Q: Which surface of the target does the binder cover?

A: The target is phosphoenolpyruvate protein kinase from a Gammaproteobacteria bacterium, possibly just one domain. The binder, an antibody Fv, covers a mostly helical patch where the two ends of the target sequence come together. All structures and binding effects here are model predictions, and experiments might show otherwise.

Q: These are the starting sequences.

Target: MNHYLKRWQYLEIACRPQVWRRAIKTALLVGTLLMLINQGDLLMRMQLDRKTVLKIILTYLVPYLVSTTSSVAAIVEHERLAD

Binder: VH: QVQLQQSGADLVRPGASVKLSCTASGFTITDHYTHWVKQRPEQGLEWIGRIDAKDGETKYAPKFQDKATLTADTSSNTAYLQLSSLTSEDTAVYYCGRLTEHSSWGQGTTLTVSS VL: DIVMTQSQKLMSTSVGDRVSITCKASQIVEVFVAWYQQKPGQSPKPLIYLASFRHTGVPDRFTGSGSGTDFTLTINNVQSDDLADYFCLQYYELPFTFGAGTKLELK

Here is the predicted structure of the unmutated complex.
Amino acid sequence: MNHYLKRWQYLEIACRPQVWRRAIKTALLVGTLLMLINQGDLLMRMQLDRKTVLKIILTYLVPYLVSTTSSVAAIVEHERLAD
Amino acid sequence: QVQLQQSGADLVRPGASVKLSCTASGFTITDHYTHWVKQRPEQGLEWIGRIDAKDGETKYAPKFQDKATLTADTSSNTAYLQLSSLTSEDTAVYYCGRLTEHSSWGQGTTLTVSS
Amino acid sequence: DIVMTQSQKLMSTSVGDRVSITCKASQIVEVFVAWYQQKPGQSPKPLIYLASFRHTGVPDRFTGSGSGTDFTLTINNVQSDDLADYFCLQYYELPFTFGAGTKLELK
């Protein structure tokens, strides 16, 4: 499926401004909505323990990584089709 | 070493047709698109089209749709550009090659269309 | 068709200088820009693809930057061997289109 993707090309593409800016925007939008849906009552009560903080971190990290991977795959596919 | 060897310079009369060749070594033409580019001193570089030698699928710039025909022969690892109904506007250097990540260009073929 | 505009047709420089050659697309092309160097009587030599990735054998003094519509090829510490024509190419959508070129010459 994505046999043309090289590890070092992934990192170089992932660090491009258009990729990480989109990933940050996606993480902030999706992560905040999911965090409020899932952890909103704990935030209102100021009941944050280590597990809840870790869940909140993952709630932002996962959309970031999904956005990054999707953007990298699209760029690699376009380059392959132009090559 | 990657190399694209293009056919030699050609002098042809208006109205004729010509077929330019581009033979690849160091890679297989079915693994990449072969692109063709026209260069004239005052007009710069113009993309003509590309061919996927795997299935013969082609794409052309609209300007060249009725002028150029791209073909490929996988057994000889060679791509071809055929130009029809030649006019003085077709006098140019023609390049073949790969354009982006694996970019490599042939040495160019000078075509002169003269009465 | 996407027009790639290189506003400066001729740039004069001195050895050791830093030169920036610009290319502006008439539409957003994301990162799908390549740069080529061409010397008289030679075919174009690839320099940059995906706006910023150097081709094999291209010196580190050549850097590409930009995304969207505005792209720059920067040559640090210009050498006499760098005197040539420089073209951008967009490959975001068909037909692929080249800039008209920027000639770099020595003062």

How are residues labelled?

A: Numbering is sequential along each chain, with no antibody scheme. Binder residues carry HC or LC, for heavy or light chain, and all others are the target's. Each variant is compared with the parent sequence, the best design so far.

Q: What does HC Tyr33 to Lys do in CDR-H1?

A: It is computed to be favorable and enters the parent sequence. Like tyrosine, lysine packs against Leu81 and Asp83 and keeps a main-chain hydrogen bond with Asp83. It adds a hydrogen bond to the Leu81 backbone, and its positive charge may suit this acidic end of the target.

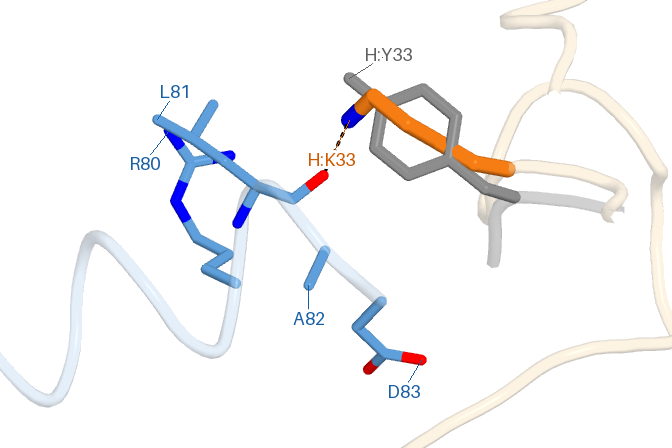
HC Tyr33 to Lys near Leu81 and Asp83, with the old side chain gray, the new one orange and target residues blue. The close-ups each come from a single predicted structure, whose polar contacts are dashed; some don't hold up in repeat predictions, and the text doesn't count them.

Q: And LC Tyr91 to Gly, in CDR-L3?

A: That ranks worse. Tyrosine hydrogen-bonds to Glu79 and rests against Glu79 and Ala82, whereas glycine only grazes His78. Removing the side chain probably leaves a gap.

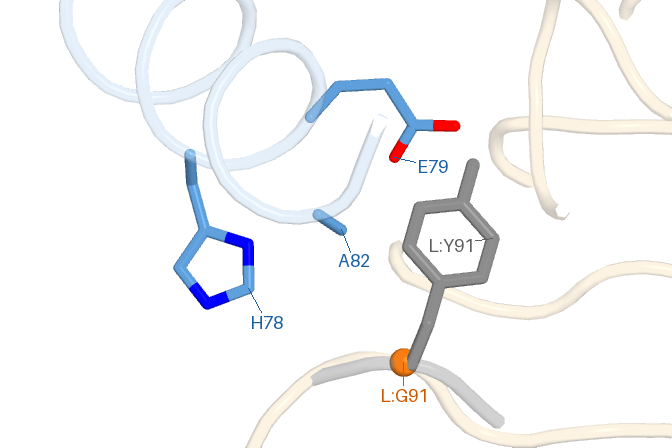
LC Tyr91 to Gly, with His78, Glu79 and Ala82.

Q: What about HC Arg50 to Lys in CDR-H2, together with LC Ser52 to Ala in CDR-L2?

A: The pair is predicted to be beneficial, and both are carried forward. HC position 50 loses its hydrogen bond to the Leu81 backbone, and LC position 52 loses those to Glu12 and Arg16. Meanwhile HC Thr100 switches its hydrogen bond from Glu79 to Tyr4 and settles against Glu79 and Ala82. These contacts do not clearly explain the gain, and neither mutation can be credited alone.

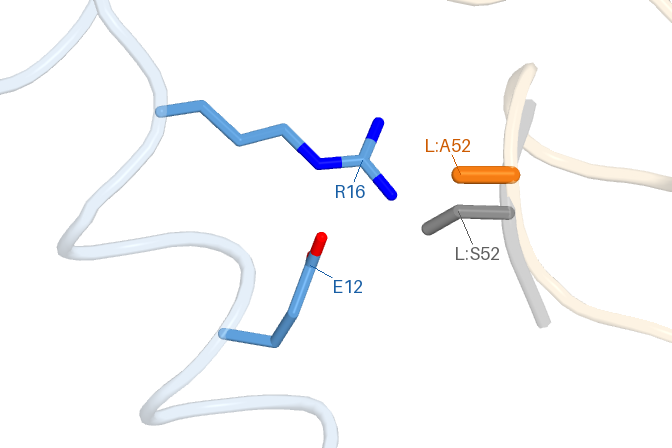
LC Ser52 to Ala, with Glu12 and Arg16.

Q: How does HC Leu99 to Ala fare in CDR-H3?

A: It is predicted to be neutral, so leucine stays. Either residue only brushes Ala82 and Asp83, which suggests that bulk contributes little here.

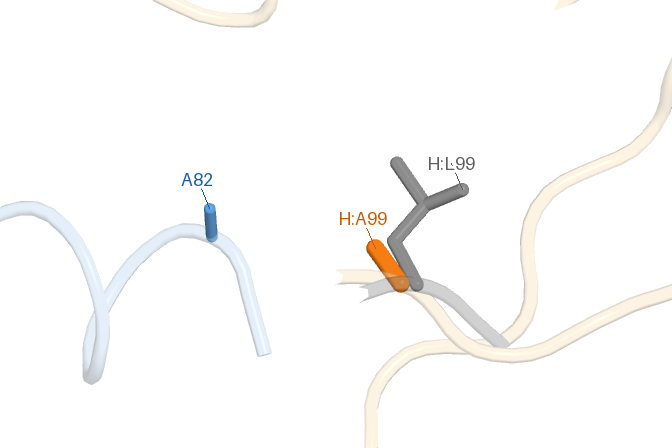
HC Leu99 to Ala beside Ala82.

Q: What happens with LC Phe53 to Met, in CDR-L2?

A: This mutation is computed to be unfavorable. Phenylalanine lies across Trp8, Gln9, Glu12 and Ile13, while methionine keeps only Gln9 and Glu12. A broad ring seems to cover the hydrophobic parts of this helix better than a narrow, flexible chain.

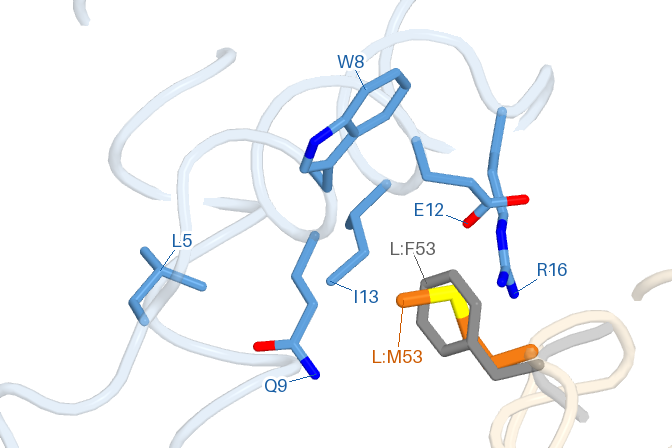
LC Phe53 to Met, with Trp8, Gln9, Glu12 and Ile13.

Q: Suppose HC His102 goes to Phe in CDR-H3, and LC Leu50 to Arg in CDR-L2?

A: The combination is predicted to be severely damaging, and the model cannot place the variant reliably. In the parent sequence, HC His102 hydrogen-bonds to Asp83, which a phenylalanine side chain cannot do. LC Leu50 leans on Glu79 and bonds through its backbone to Arg16, which might repel another arginine. Either mutation, or both, could be responsible.

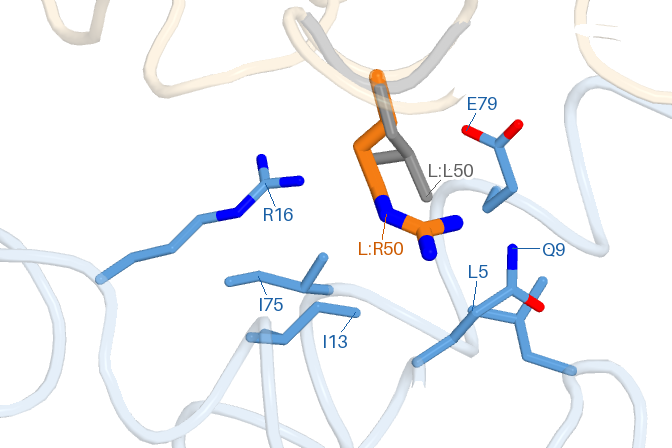
LC Leu50 to Arg near Arg16 and Glu79, with the variant overlaid on the parent sequence's pose.

Q: What about the framework mutation LC Tyr49 to Val?

A: It is predicted to be harmful. Tyrosine reaches Gln9 with a hydrogen bond, whereas the short, nonpolar valine makes only slight contact with Glu79. HC Thr100 also loses its bond to Tyr4.

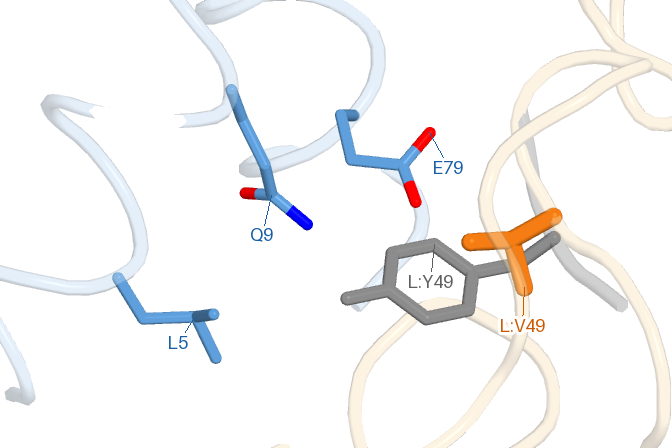
LC Tyr49 to Val, with Gln9 and Glu79.

Q: And LC Ala52 to Glu, in CDR-L2?

A: The variant ranks worse. Where alanine hardly meets Glu12 or Arg16, glutamate packs against Arg16 and forms a salt bridge with it. However, LC Phe53 loses Trp8 and HC Thr100 loses its bond to Tyr4. Those losses, or repulsion from Glu12, may outweigh the new charge pair.

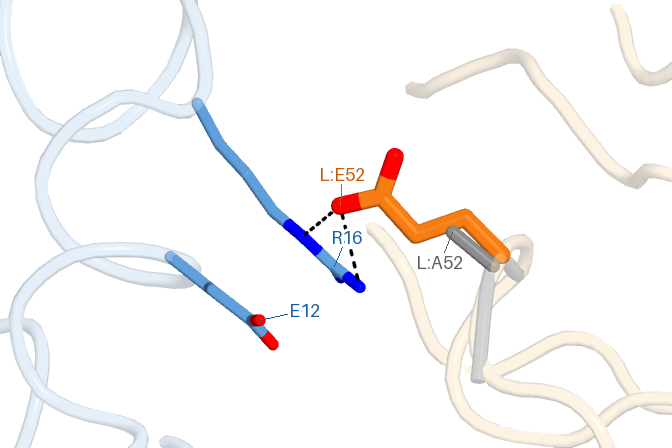
LC Ala52 to Glu, with Glu12 and Arg16.

Q: What does HC Thr100 to Arg do in CDR-H3?

A: It is predicted to be strongly deleterious, with no dependable bound arrangement. Threonine hydrogen-bonds to Tyr4 and fits against Glu79 and Ala82. Arginine might seem suited to the acids nearby, but it is probably too large for this space.

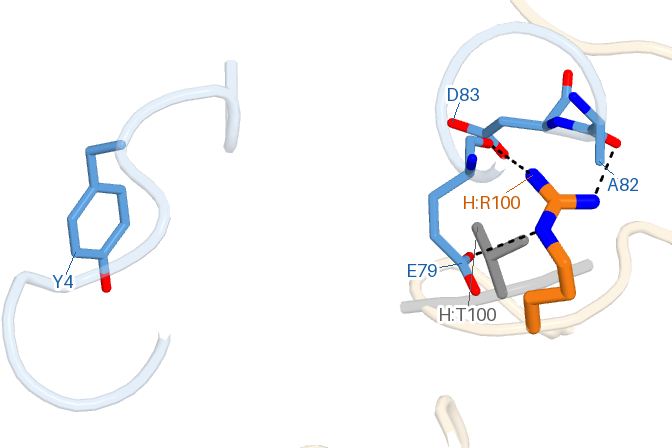
HC Thr100 to Arg among Tyr4, Glu79, Ala82 and Asp83.

Q: What about HC Thr100 to Asp, with LC Val31 to Ser in CDR-L1?

A: This ranks far worse, and again its placement is uncertain. Aspartate would put a negative charge near Glu79 and Asp83, while serine would weaken the hydrophobic contact that valine makes with Ile75. The effects cannot be separated, though both substitutions for HC Thr100 fit a preference for something small and uncharged.

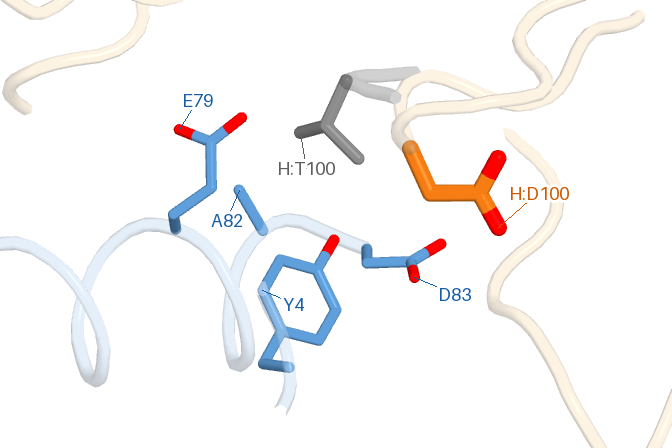
HC Thr100 to Asp near Tyr4, Glu79 and Asp83, with the variant overlaid on the parent sequence's pose.

Q: How does LC Tyr92 to Phe do in CDR-L3?

A: It is predicted to be harmless but no better, so tyrosine remains. Both residues hydrogen-bond to His78 through their own backbone, so the hydroxyl appears dispensable.

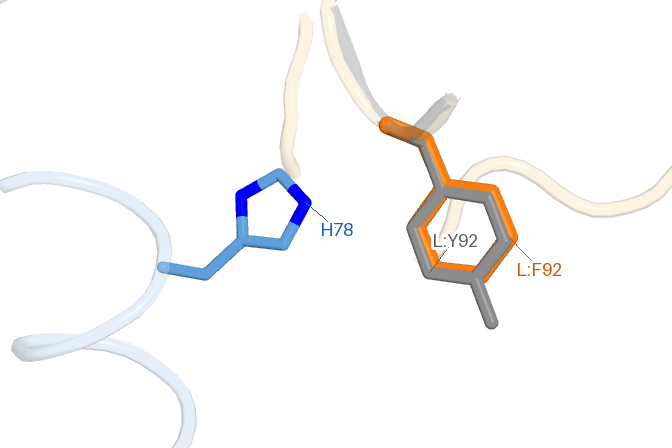
LC Tyr92 to Phe beside His78.

Q: And HC Glu101 to Ile, in CDR-H3?

A: This is predicted to be advantageous and joins the parent sequence. Glutamate only skims Tyr4, Leu5 and Glu79. Isoleucine packs against Tyr4, Glu79 and Asp83, and its backbone hydrogen-bonds to Glu79. HC Thr100 returns its hydrogen bond from Tyr4 to Glu79, though it gives up some packing. The gain plausibly comes from filling the space while removing a negative charge near the target's acids.

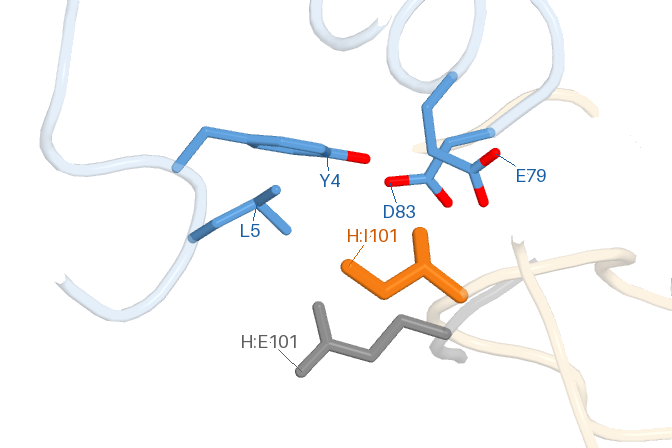
HC Glu101 to Ile, with Tyr4, Leu5, Glu79 and Asp83.

Q: What does LC Tyr49 to Leu do in the framework?

A: It is computed to be unfavorable. Like valine, leucine loses the hydrogen bond to Gln9 and scarcely reaches Glu79. HC Thr100 and HC Ile101 also lose their hydrogen bonds to Glu79. Aliphatic side chains apparently cannot replace tyrosine's reach and polar tip.

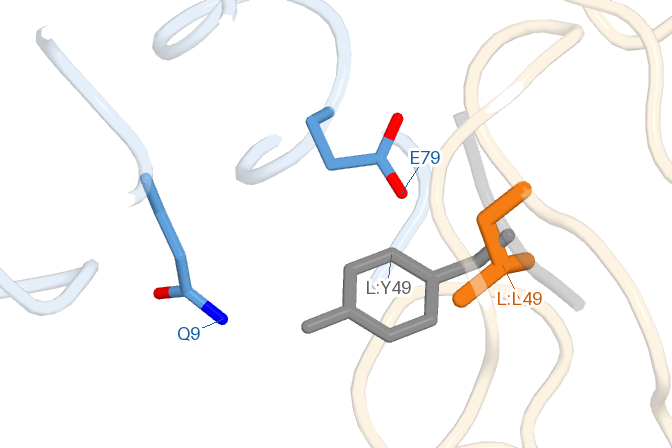
LC Tyr49 to Leu, with Gln9 and Glu79.

Q: What about LC Phe32 to Arg, in CDR-L1?

A: The mutation is predicted to be very harmful. Phenylalanine covers Ile75 and His78, while arginine stays against His78 and hydrogen-bonds to it but leaves Ile75. The binder shifts, costing HC Lys33 its bonds to Leu81 and Asp83 and HC Ile101 its contact with Tyr4, despite new contacts elsewhere. The ring may help hold the whole binder in position.

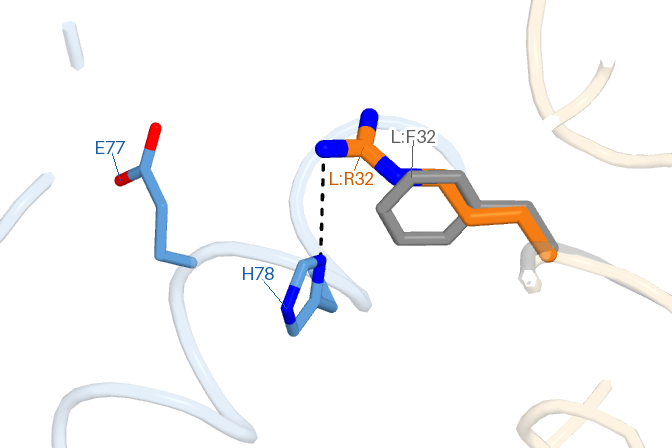
LC Phe32 to Arg near Glu77 and His78, with the parent sequence overlaid on the variant's pose.

Q: Suppose HC Lys33 in CDR-H1 and LC Tyr91 in CDR-L3 both go to Arg?

A: Together they are predicted to be deleterious. HC Arg33 still contacts Asp83 and bonds to its backbone, but the bond to Leu81 and the main-chain pairing with Asp83 disappear. LC Arg91 forms a salt bridge with Glu79, yet loses tyrosine's packing there and the backbone bond to His78. The lost fit may outweigh the charge attraction, though neither mutation can be blamed alone.

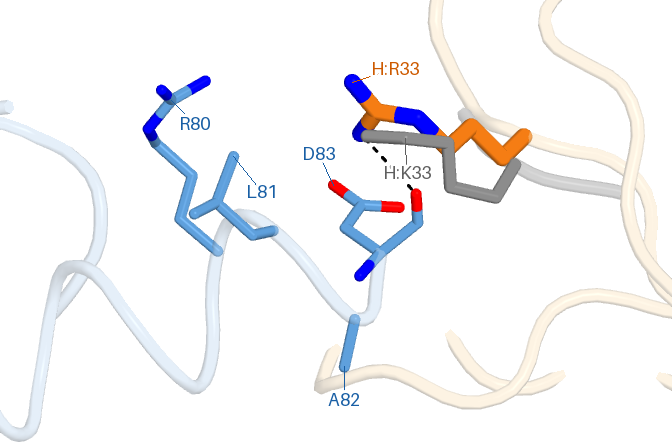
HC Lys33 to Arg, with Arg80, Leu81, Ala82 and Asp83.

Q: How does LC Val31 to Ile fare in CDR-L1?

A: It is predicted to be tolerated, ranking about the same, and valine is kept. Isoleucine preserves the contact with Ile75 and also reaches Arg16, without evident benefit.

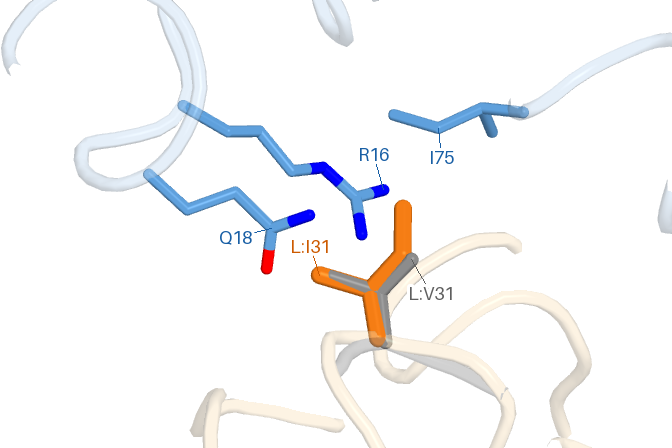
LC Val31 to Ile, with Arg16, Gln18 and Ile75.

Q: Which design is best overall?

A: The one with HC Tyr33 to Lys, HC Arg50 to Lys, HC Glu101 to Ile and LC Ser52 to Ala. It ranks far better than the start, and its predicted interface carries moderate confidence.

Final sequence: VH: QVQLQQSGADLVRPGASVKLSCTASGFTITDHKTHWVKQRPEQGLEWIGKIDAKDGETKYAPKFQDKATLTADTSSNTAYLQLSSLTSEDTAVYYCGRLTIHSSWGQGTTLTVSS VL: DIVMTQSQKLMSTSVGDRVSITCKASQIVEVFVAWYQQKPGQSPKPLIYLAAFRHTGVPDRFTGSGSGTDFTLTINNVQSDDLADYFCLQYYELPFTFGAGTKLELK

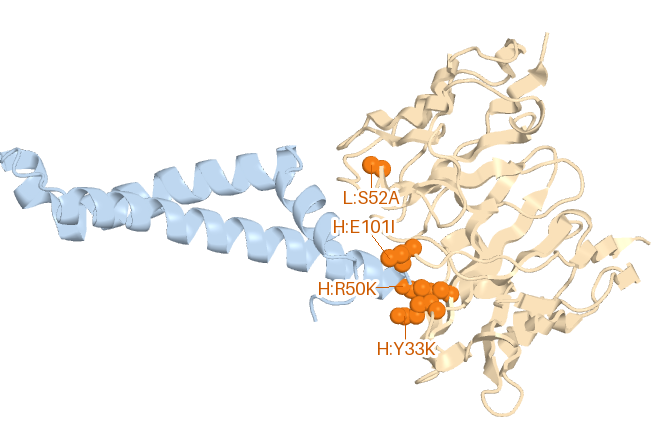
The final complex, with the target pale blue, the binder pale orange and side chains that differ from the start as orange spheres.

Q: What does this target want from a binder?

A: Around Glu79 to Asp83, the predictions favor lysine at HC 33 bonding to the target's backbone, a small uncharged threonine at HC 100 and a hydrophobic isoleucine at HC 101. HC His32, HC His35 and HC His102 add hydrogen bonds, though none is varied alone.

They also favor aromatic rings in the light chain: LC Phe32 on Ile75 and His78, LC Phe53 across Trp8 to Ile13, and LC Tyr49 and LC Tyr91 hydrogen-bonding to Gln9 and Glu79. LC 31, LC 92 and HC 99 accept the modest changes tried.

The predictions argue against replacing those rings with smaller or charged side chains, putting acids in CDR-H3 near Glu79 and Asp83, or crowding HC 100. Both variants that gain a salt bridge lose other contacts and rank worse, so close fit appears to matter more here than added charge pairs.